The target is a DUF4174 domain-containing protein from Burkholderiaceae, possibly just one domain of it.

Target sequence: MNRYLVLAGIMGTMLMGMTTISKAGGSTAPSVEQYSWQKRLLIIFAGNADSAALSKQRATIEGSKGFPERDLLVIEVIGNDVQGVGDSASALRQRYGVKAGTFRVLLVGKDGGVKLDSHEPIESRELFKTIDAMPMRKQEAAGRGT

Its site combines a loop bearing a tryptophan with a second loop containing an aspartate and several glycines. The binder is an antibody Fv.

Starting design: VH: QVQLQESGPGLVKPSETLSLTCTVSGFSIGMHSWHWVRQAPGKGLEWLGVIMDDGTTAYNTPFTSRLTISVDTSKNQFSLKLSSVTAADTAVYYCARLTWSGVTHWGQGTLVTVSS VL: EIVLTQSPDFQSVTPKEKVTITCRASQSVYSSLHWYQQKPDQSPKLLIKHASELVSGIPSRFSGSGSGTDFTLTINSLEAEDAATYYCQQIYSLPLTFGQGTKLEIK

Co-folded model of the target and the binder:
């Protein structure tokens, strides 16, 4: 039962808590633009970790099984913390016109276009319906290898 | 600051394999998707394909059987091989950094002539 | 594959006139379309991204409009240095494709 992962020794760099950090740190995570034509993005913005909307959105994601087959990557921007990509929280908020402190969730297609934009959690059914209507998704589901 | 430079033979015989390398400086090659575009003399631009940071490739339809794009991360290079070439493959070949925001950097372009 | 058809293929134009170049996609690409300018013996240069966003450093006489299948590049007062070939490119779906090009020459 070693859940501690030896994080205890990394004071002053918890920021680097993952952090025996293997030097790579966040610098190995790509920016959103590096996922061009490779991943769809569900980007969740919240002002803090206690947001009820964030908790509801996470529950929707954890209850769903169709994300990997749709190449759907989840990115969380909570306060100043970013999980899933190497961009800063302020850069992502500026890119998508999101005010700090607000909840917002975006579905971004493989072409970088915002396909859904909501101030409320988005249900898995709406996410999948939107994705499954996309031409590249239809190609993927048909199994074409071109 | 980012620079892309194509290198490889400028003359290739028909039926042989055209092989080019793009050397990237100023960025790690693992940060972006990398593209090849060509332009036959007096003709339009033709997208050939891409290799992405996870090694996934996609090729333009006419080239799916003849084109291979690969990456060598240790050399910060990506490469193009086009097999069974004909005179129709004579073109200026560009490597490019391209994202959903467009091409930010082109190589200088290198003319490859297919001739016996 | 999404085919992009530009019109016209060639146009001889007078300086100071308004020039319009069109790009039609074989299916909707929404706003995922870019415009490039290419002068002889040069690499192409990005002018307009996402159908209508002018790239930093490009003169304001250039503009783009459209969405879905029909797109337009406009030069609102042609200058001599605008003589070039112009290409649209869709980035909505792989494979990426270019239009066939529109060559502008000065009368």

Numbering is sequential along each chain. Binder residues are marked VH or VL, and all others are the target's. At the start, VH H35, VH M52, VH L98, VL I91, VL L94 and VL L96 surround target W37, while VH W100 reaches both loops. All structures and outcomes here come from computation and have not been checked by measurement.

## Trial 1: VL 91

What does VL I91->R do?

Predicted affinity falls. The isoleucine, in CDR-L3, rests against target W37 and hydrogen-bonds to it through its backbone. The variant cannot be placed reliably on the target, but a long, charged arginine probably suits this largely nonpolar spot poorly.

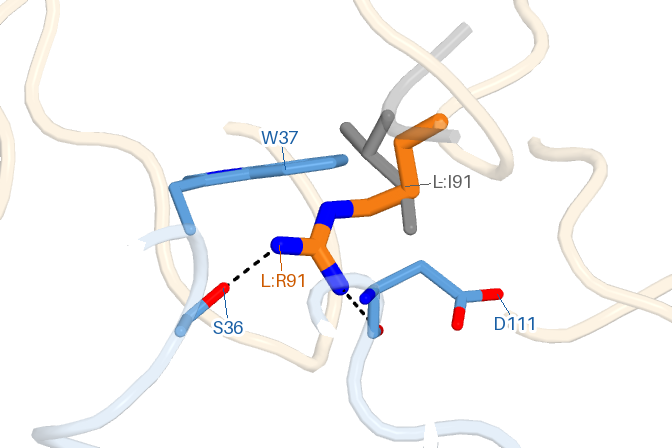
VL I91->R is shown with the old side chain in gray, the new one in orange, and target S36, W37 and D111 in blue. Here and below, any dashes link polar atoms that lie close in one sampled model; the description keeps to bonds found in a majority of the models.

## Trial 2: VH 100 and VL 91

How does VH W100->N + VL I91->Y fare?

The pair is predicted to destabilize the complex greatly. VH W100, in CDR-H3, lies against target V32, E33, S36, D111 and G112. Asparagine is likely too small to cover that surface, and tyrosine may crowd W37. No dependable pose emerges, and either replacement could be responsible.

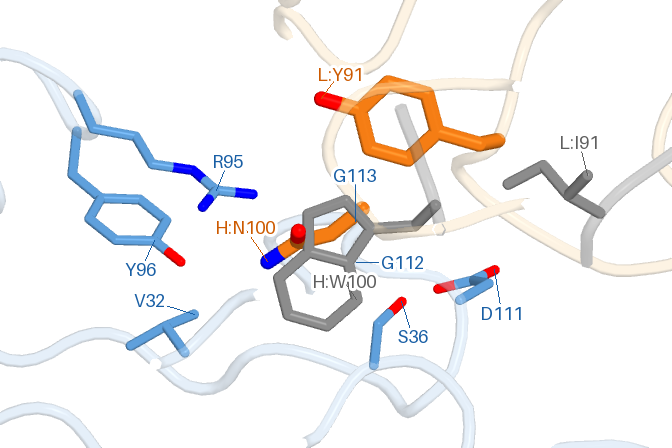
VH W100->N + VL I91->Y appears with target residues including V32, S36, D111 and G112.

## Trial 3: VL 32 and VL 92

What follows from VL S32->L + VL Y92->S?

The modelled interaction gets much weaker. VL S32 hydrogen-bonds to target D111, and VL Y92 touches D111 and P135. Leucine has no hydroxyl for that bond, and serine offers far less surface than tyrosine. Either loss could matter, though the variant's own contacts are uncertain.

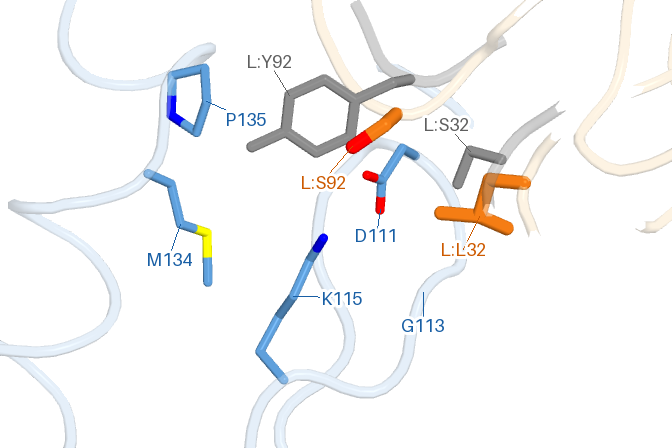
VL S32->L + VL Y92->S is shown near target D111, G113, K115, M134 and P135.

## Trial 4: VH 53 and VL 92

What happens with VH D53->Y + VL Y92->H?

Predicted affinity rises, and both replacements are carried forward. In CDR-H2, tyrosine settles against target Q38, which the aspartate only grazes. The histidine keeps the contact with P135 and hydrogen-bonds to D111, whose carboxylate is a good acceptor. The pose shifts, and VH M31 loses its backbone hydrogen bond to Q34. The gain may come from either replacement or both.

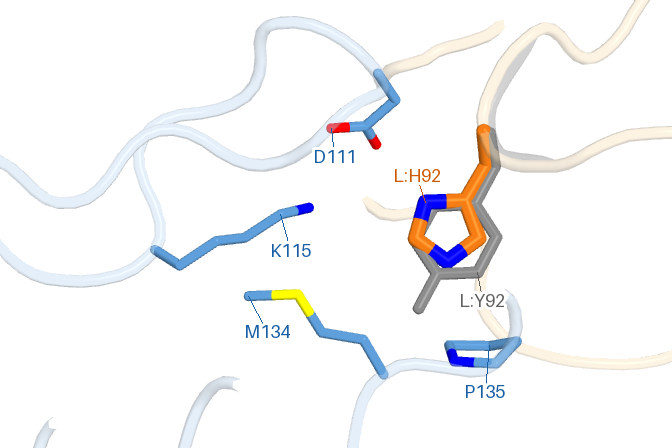
VL Y92->H is drawn with target D111, K115, M134 and P135.

## Trial 5: VH 31

How does the design respond to VH M31->W?

The predicted effect is about neutral, so methionine stays. Both side chains contact target P30 from CDR-H1. The pose moves and VH W100 loses touch with K110, while the larger ring finds no additional steady partner.

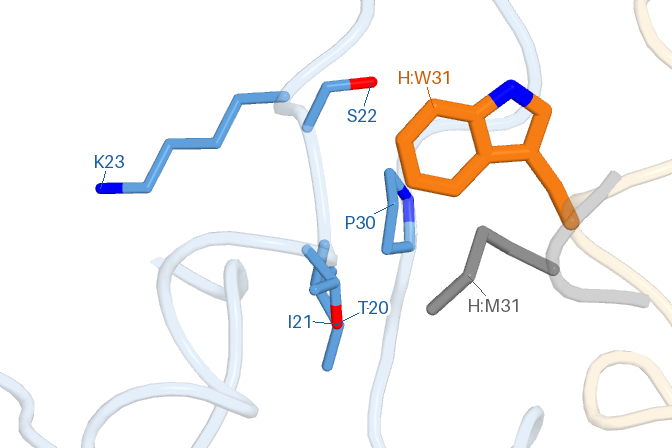
VH M31->W is shown near target T20 to K23 and P30, with the old binder laid onto the new pose.

## Trial 6: VL 91

What is the effect of VL I91->D?

The predicted effect is strongly negative, and the variant has no trustworthy pose. Like arginine, aspartate puts a charge where isoleucine meets target W37. That both charges fare poorly suggests a need for nonpolar contact with the ring.

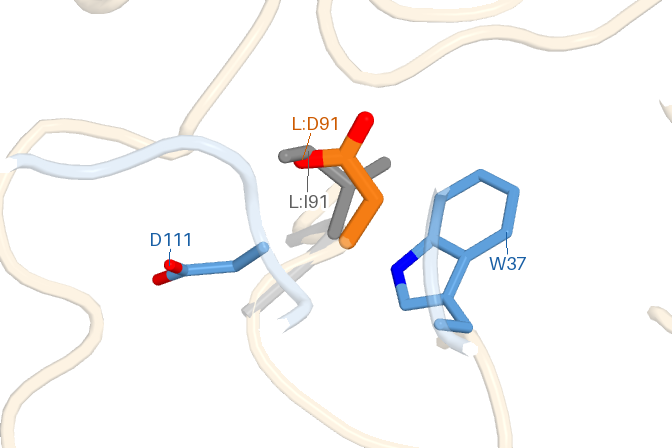
VL I91->D is shown beside target W37 and D111, with the variant laid onto the earlier design's pose.

## Trial 7: VH 56

What comes of VH T56->Q?

Predicted affinity holds roughly level, and threonine is retained. Either residue merely brushes target Q38 from CDR-H2, so the position seems to contribute little in this pose. VH W100 again loses its contact with K110, with no evident net cost.

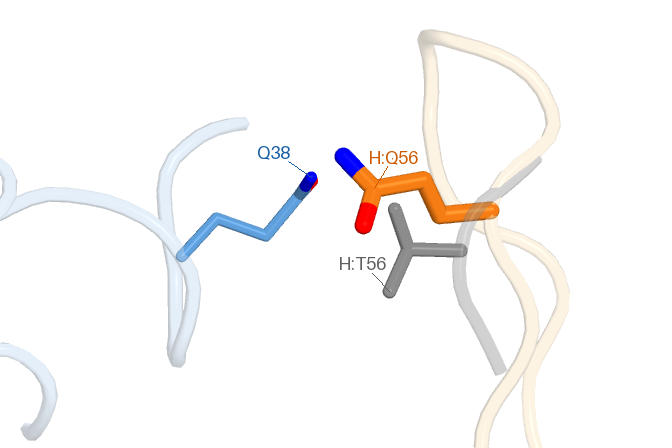
VH T56->Q appears beside target Q38.

## Trial 8: VH 53 and VH 100

Where does VH Y53->Q + VH W100->K lead?

Predicted affinity falls steeply. The pair removes one aromatic ring from target Q38 and another from the patch spanning V32 and G112. Lysine lacks tryptophan's broad face and might be repelled by K110. The new arrangement is unresolved, however, and the two effects cannot be separated.

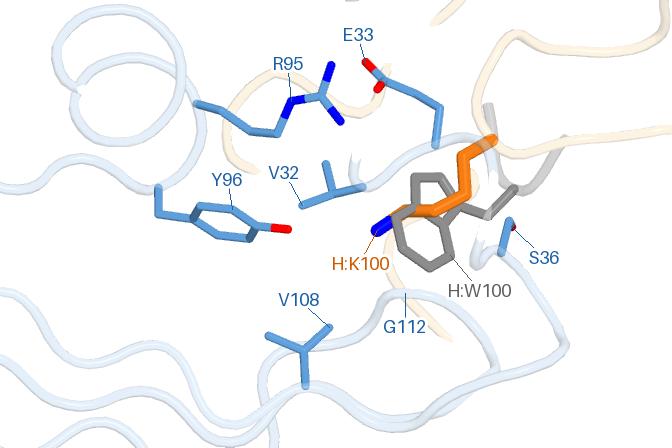
VH W100->K is shown among target residues including V32, E33, S36 and G112.

## Trial 9: VH 99 and VL 28

How does VH T99->V + VL S28->I compare with the best design so far?

The modelled interaction gets stronger, and both replacements are kept. VH T99 hydrogen-bonds to target E33, whereas valine, similar in shape but nonpolar, nestles against S36. VH M31 also gains a backbone hydrogen bond to Q38. VL 28 has no lasting target contact before or after, so the visible changes lie in VH, but neither replacement is tested alone.

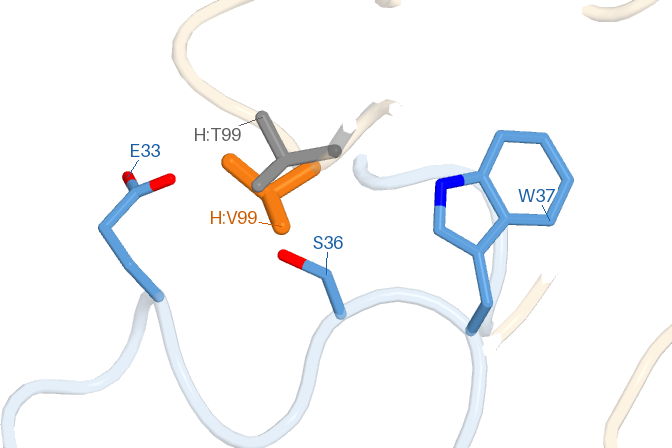
VH T99->V is drawn with target E33, S36 and W37.

## Trial 10: VL 32

What does VL S32->N change?

It is predicted to stabilize the complex and joins the best design so far. By now the CDR-L1 serine only skims target G112. Asparagine hydrogen-bonds to that glycine's backbone, plausibly because its amide reaches farther than a hydroxyl. Nearby, VL Y30 gains a contact with D117.

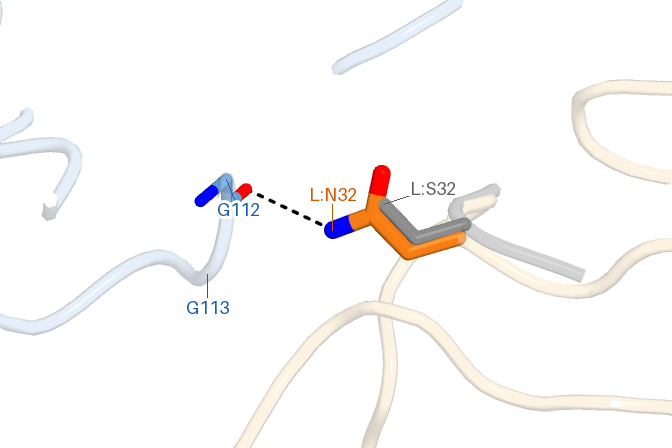
VL S32->N is shown next to target G112 and G113.

## Trial 11: VH 99 and VL 92

What results from VH V99->L + VL H92->L?

The modelled interaction gets far weaker. At this stage VL H92 lies along target G113 and V114, with backbone hydrogen bonds to G113 and K115. Its leucine replacement touches D111 instead, while VH L99 meets E33 rather than S36.

The pose shifts, bringing CDR-H1 against P30 and Q34. VH S33 and VH V50 lose contact with W37, and VH M31 loses its bond to Q38. The new contacts apparently fail to make up for these losses, which either leucine could cause.

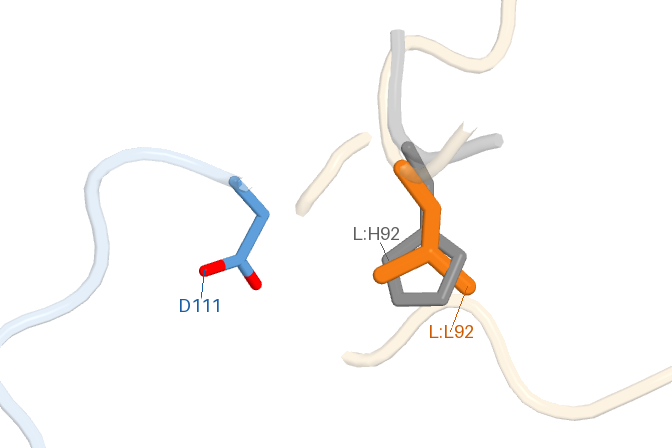
VL H92->L is shown near target D111, with the old binder laid onto the new pose.

## Trial 12: VH 56

How does VH T56->L turn out?

The modelled interaction is about as strong as before, so the replacement is not kept. VH T56 now sits against target M136 and Q139, while leucine contacts Q139 and E140. This looks like an even exchange, although VH L98 also gains a backbone hydrogen bond to W37.

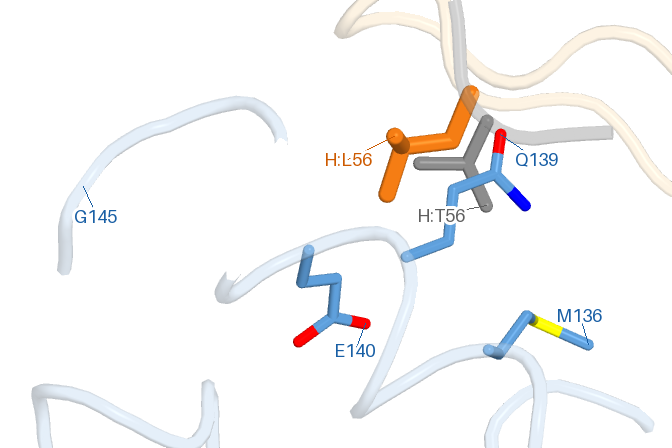
VH T56->L appears with target M136, Q139, E140 and G145.

## Trial 13: VH 56 and VL 30

What about VH T56->G + VL Y30->G?

Predicted affinity falls sharply. The threonine's contacts with target M136 and Q139 vanish, as do the tyrosine's contacts with V114 and D117, including a hydrogen bond to the latter. The binder shifts, gaining contacts at Q34 and Q38 while VH S33 and VH V50 leave W37. Lost side-chain surface and more flexible loops are plausible causes, with each glycine's share unknown.

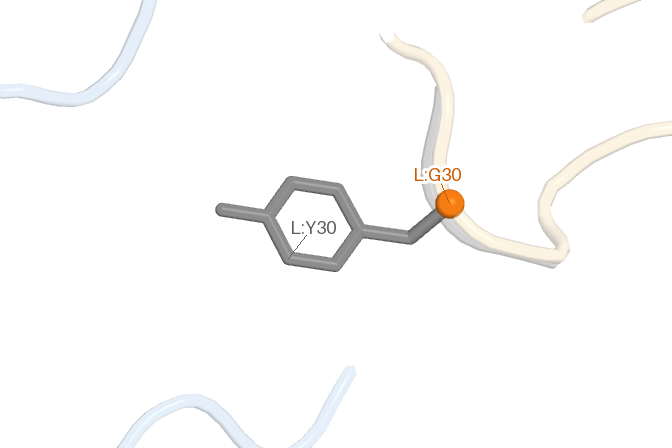
VL Y30->G is shown with the old binder laid onto the new pose and no target residue near enough to draw.

## Trial 14: VH 56

What does VH T56->R bring?

The predicted effect is large and negative. Arginine trades the contacts with target M136 and Q139 for salt bridges to D71 and E140, and VL L94 gains a contact with M136. The arginine also lies close to the positive K110. Repulsion and the cost of stripping water from charged groups may outweigh the bridges, though the contacts alone do not explain so large a drop.

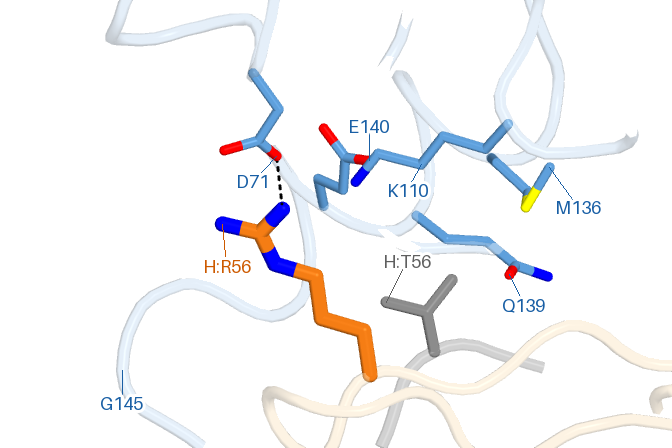
VH T56->R is shown among target residues including D71, K110, M136, Q139 and E140.

## The resulting design

Which design is best overall?

It is the one from trial 10, whose predicted affinity is far above that of the start. It carries VH D53->Y + VH T99->V + VL S28->I + VL S32->N + VL Y92->H, and its interface is modelled with confidence.

Final design: VH: QVQLQESGPGLVKPSETLSLTCTVSGFSIGMHSWHWVRQAPGKGLEWLGVIMYDGTTAYNTPFTSRLTISVDTSKNQFSLKLSSVTAADTAVYYCARLVWSGVTHWGQGTLVTVSS VL: EIVLTQSPDFQSVTPKEKVTITCRASQIVYSNLHWYQQKPDQSPKLLIKHASELVSGIPSRFSGSGSGTDFTLTINSLEAEDAATYYCQQIHSLPLTFGQGTKLEIK

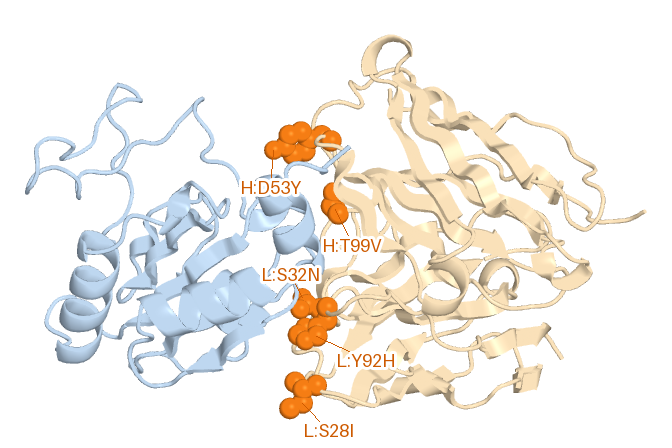
The whole final complex has the target in pale blue, the binder in pale orange, and side chains that differ from the start as orange spheres.

What does this target want from a binder?

The predictions favor a mostly nonpolar cradle for target W37, formed by VH S33, VH H35, VH V50, VH M52, VH L98, VL L94 and VL L96. Beside it, the broad ring of VH W100 spans both target loops. An aromatic VH Y53 on Q38 and a compact VH V99 on S36 also appear suitable, although evidence for these three positions comes only from paired replacements.

Along target G112 to D117, the favored design offers hydrogen-bonding partners: VL N32, VL H92 and VL Y30, with the asparagine's benefit shown on its own. VL E53 adds a salt bridge to R95, and VH 56 accepts threonine or leucine near Q139.

The predictions argue against a charge at VL 91 and against arginine at VH 56, even with its salt bridges. Paired trials also counsel against replacing VH W100, putting leucines at VH 99 and VL 92 together, or trimming VH T56 and VL Y30 to glycine.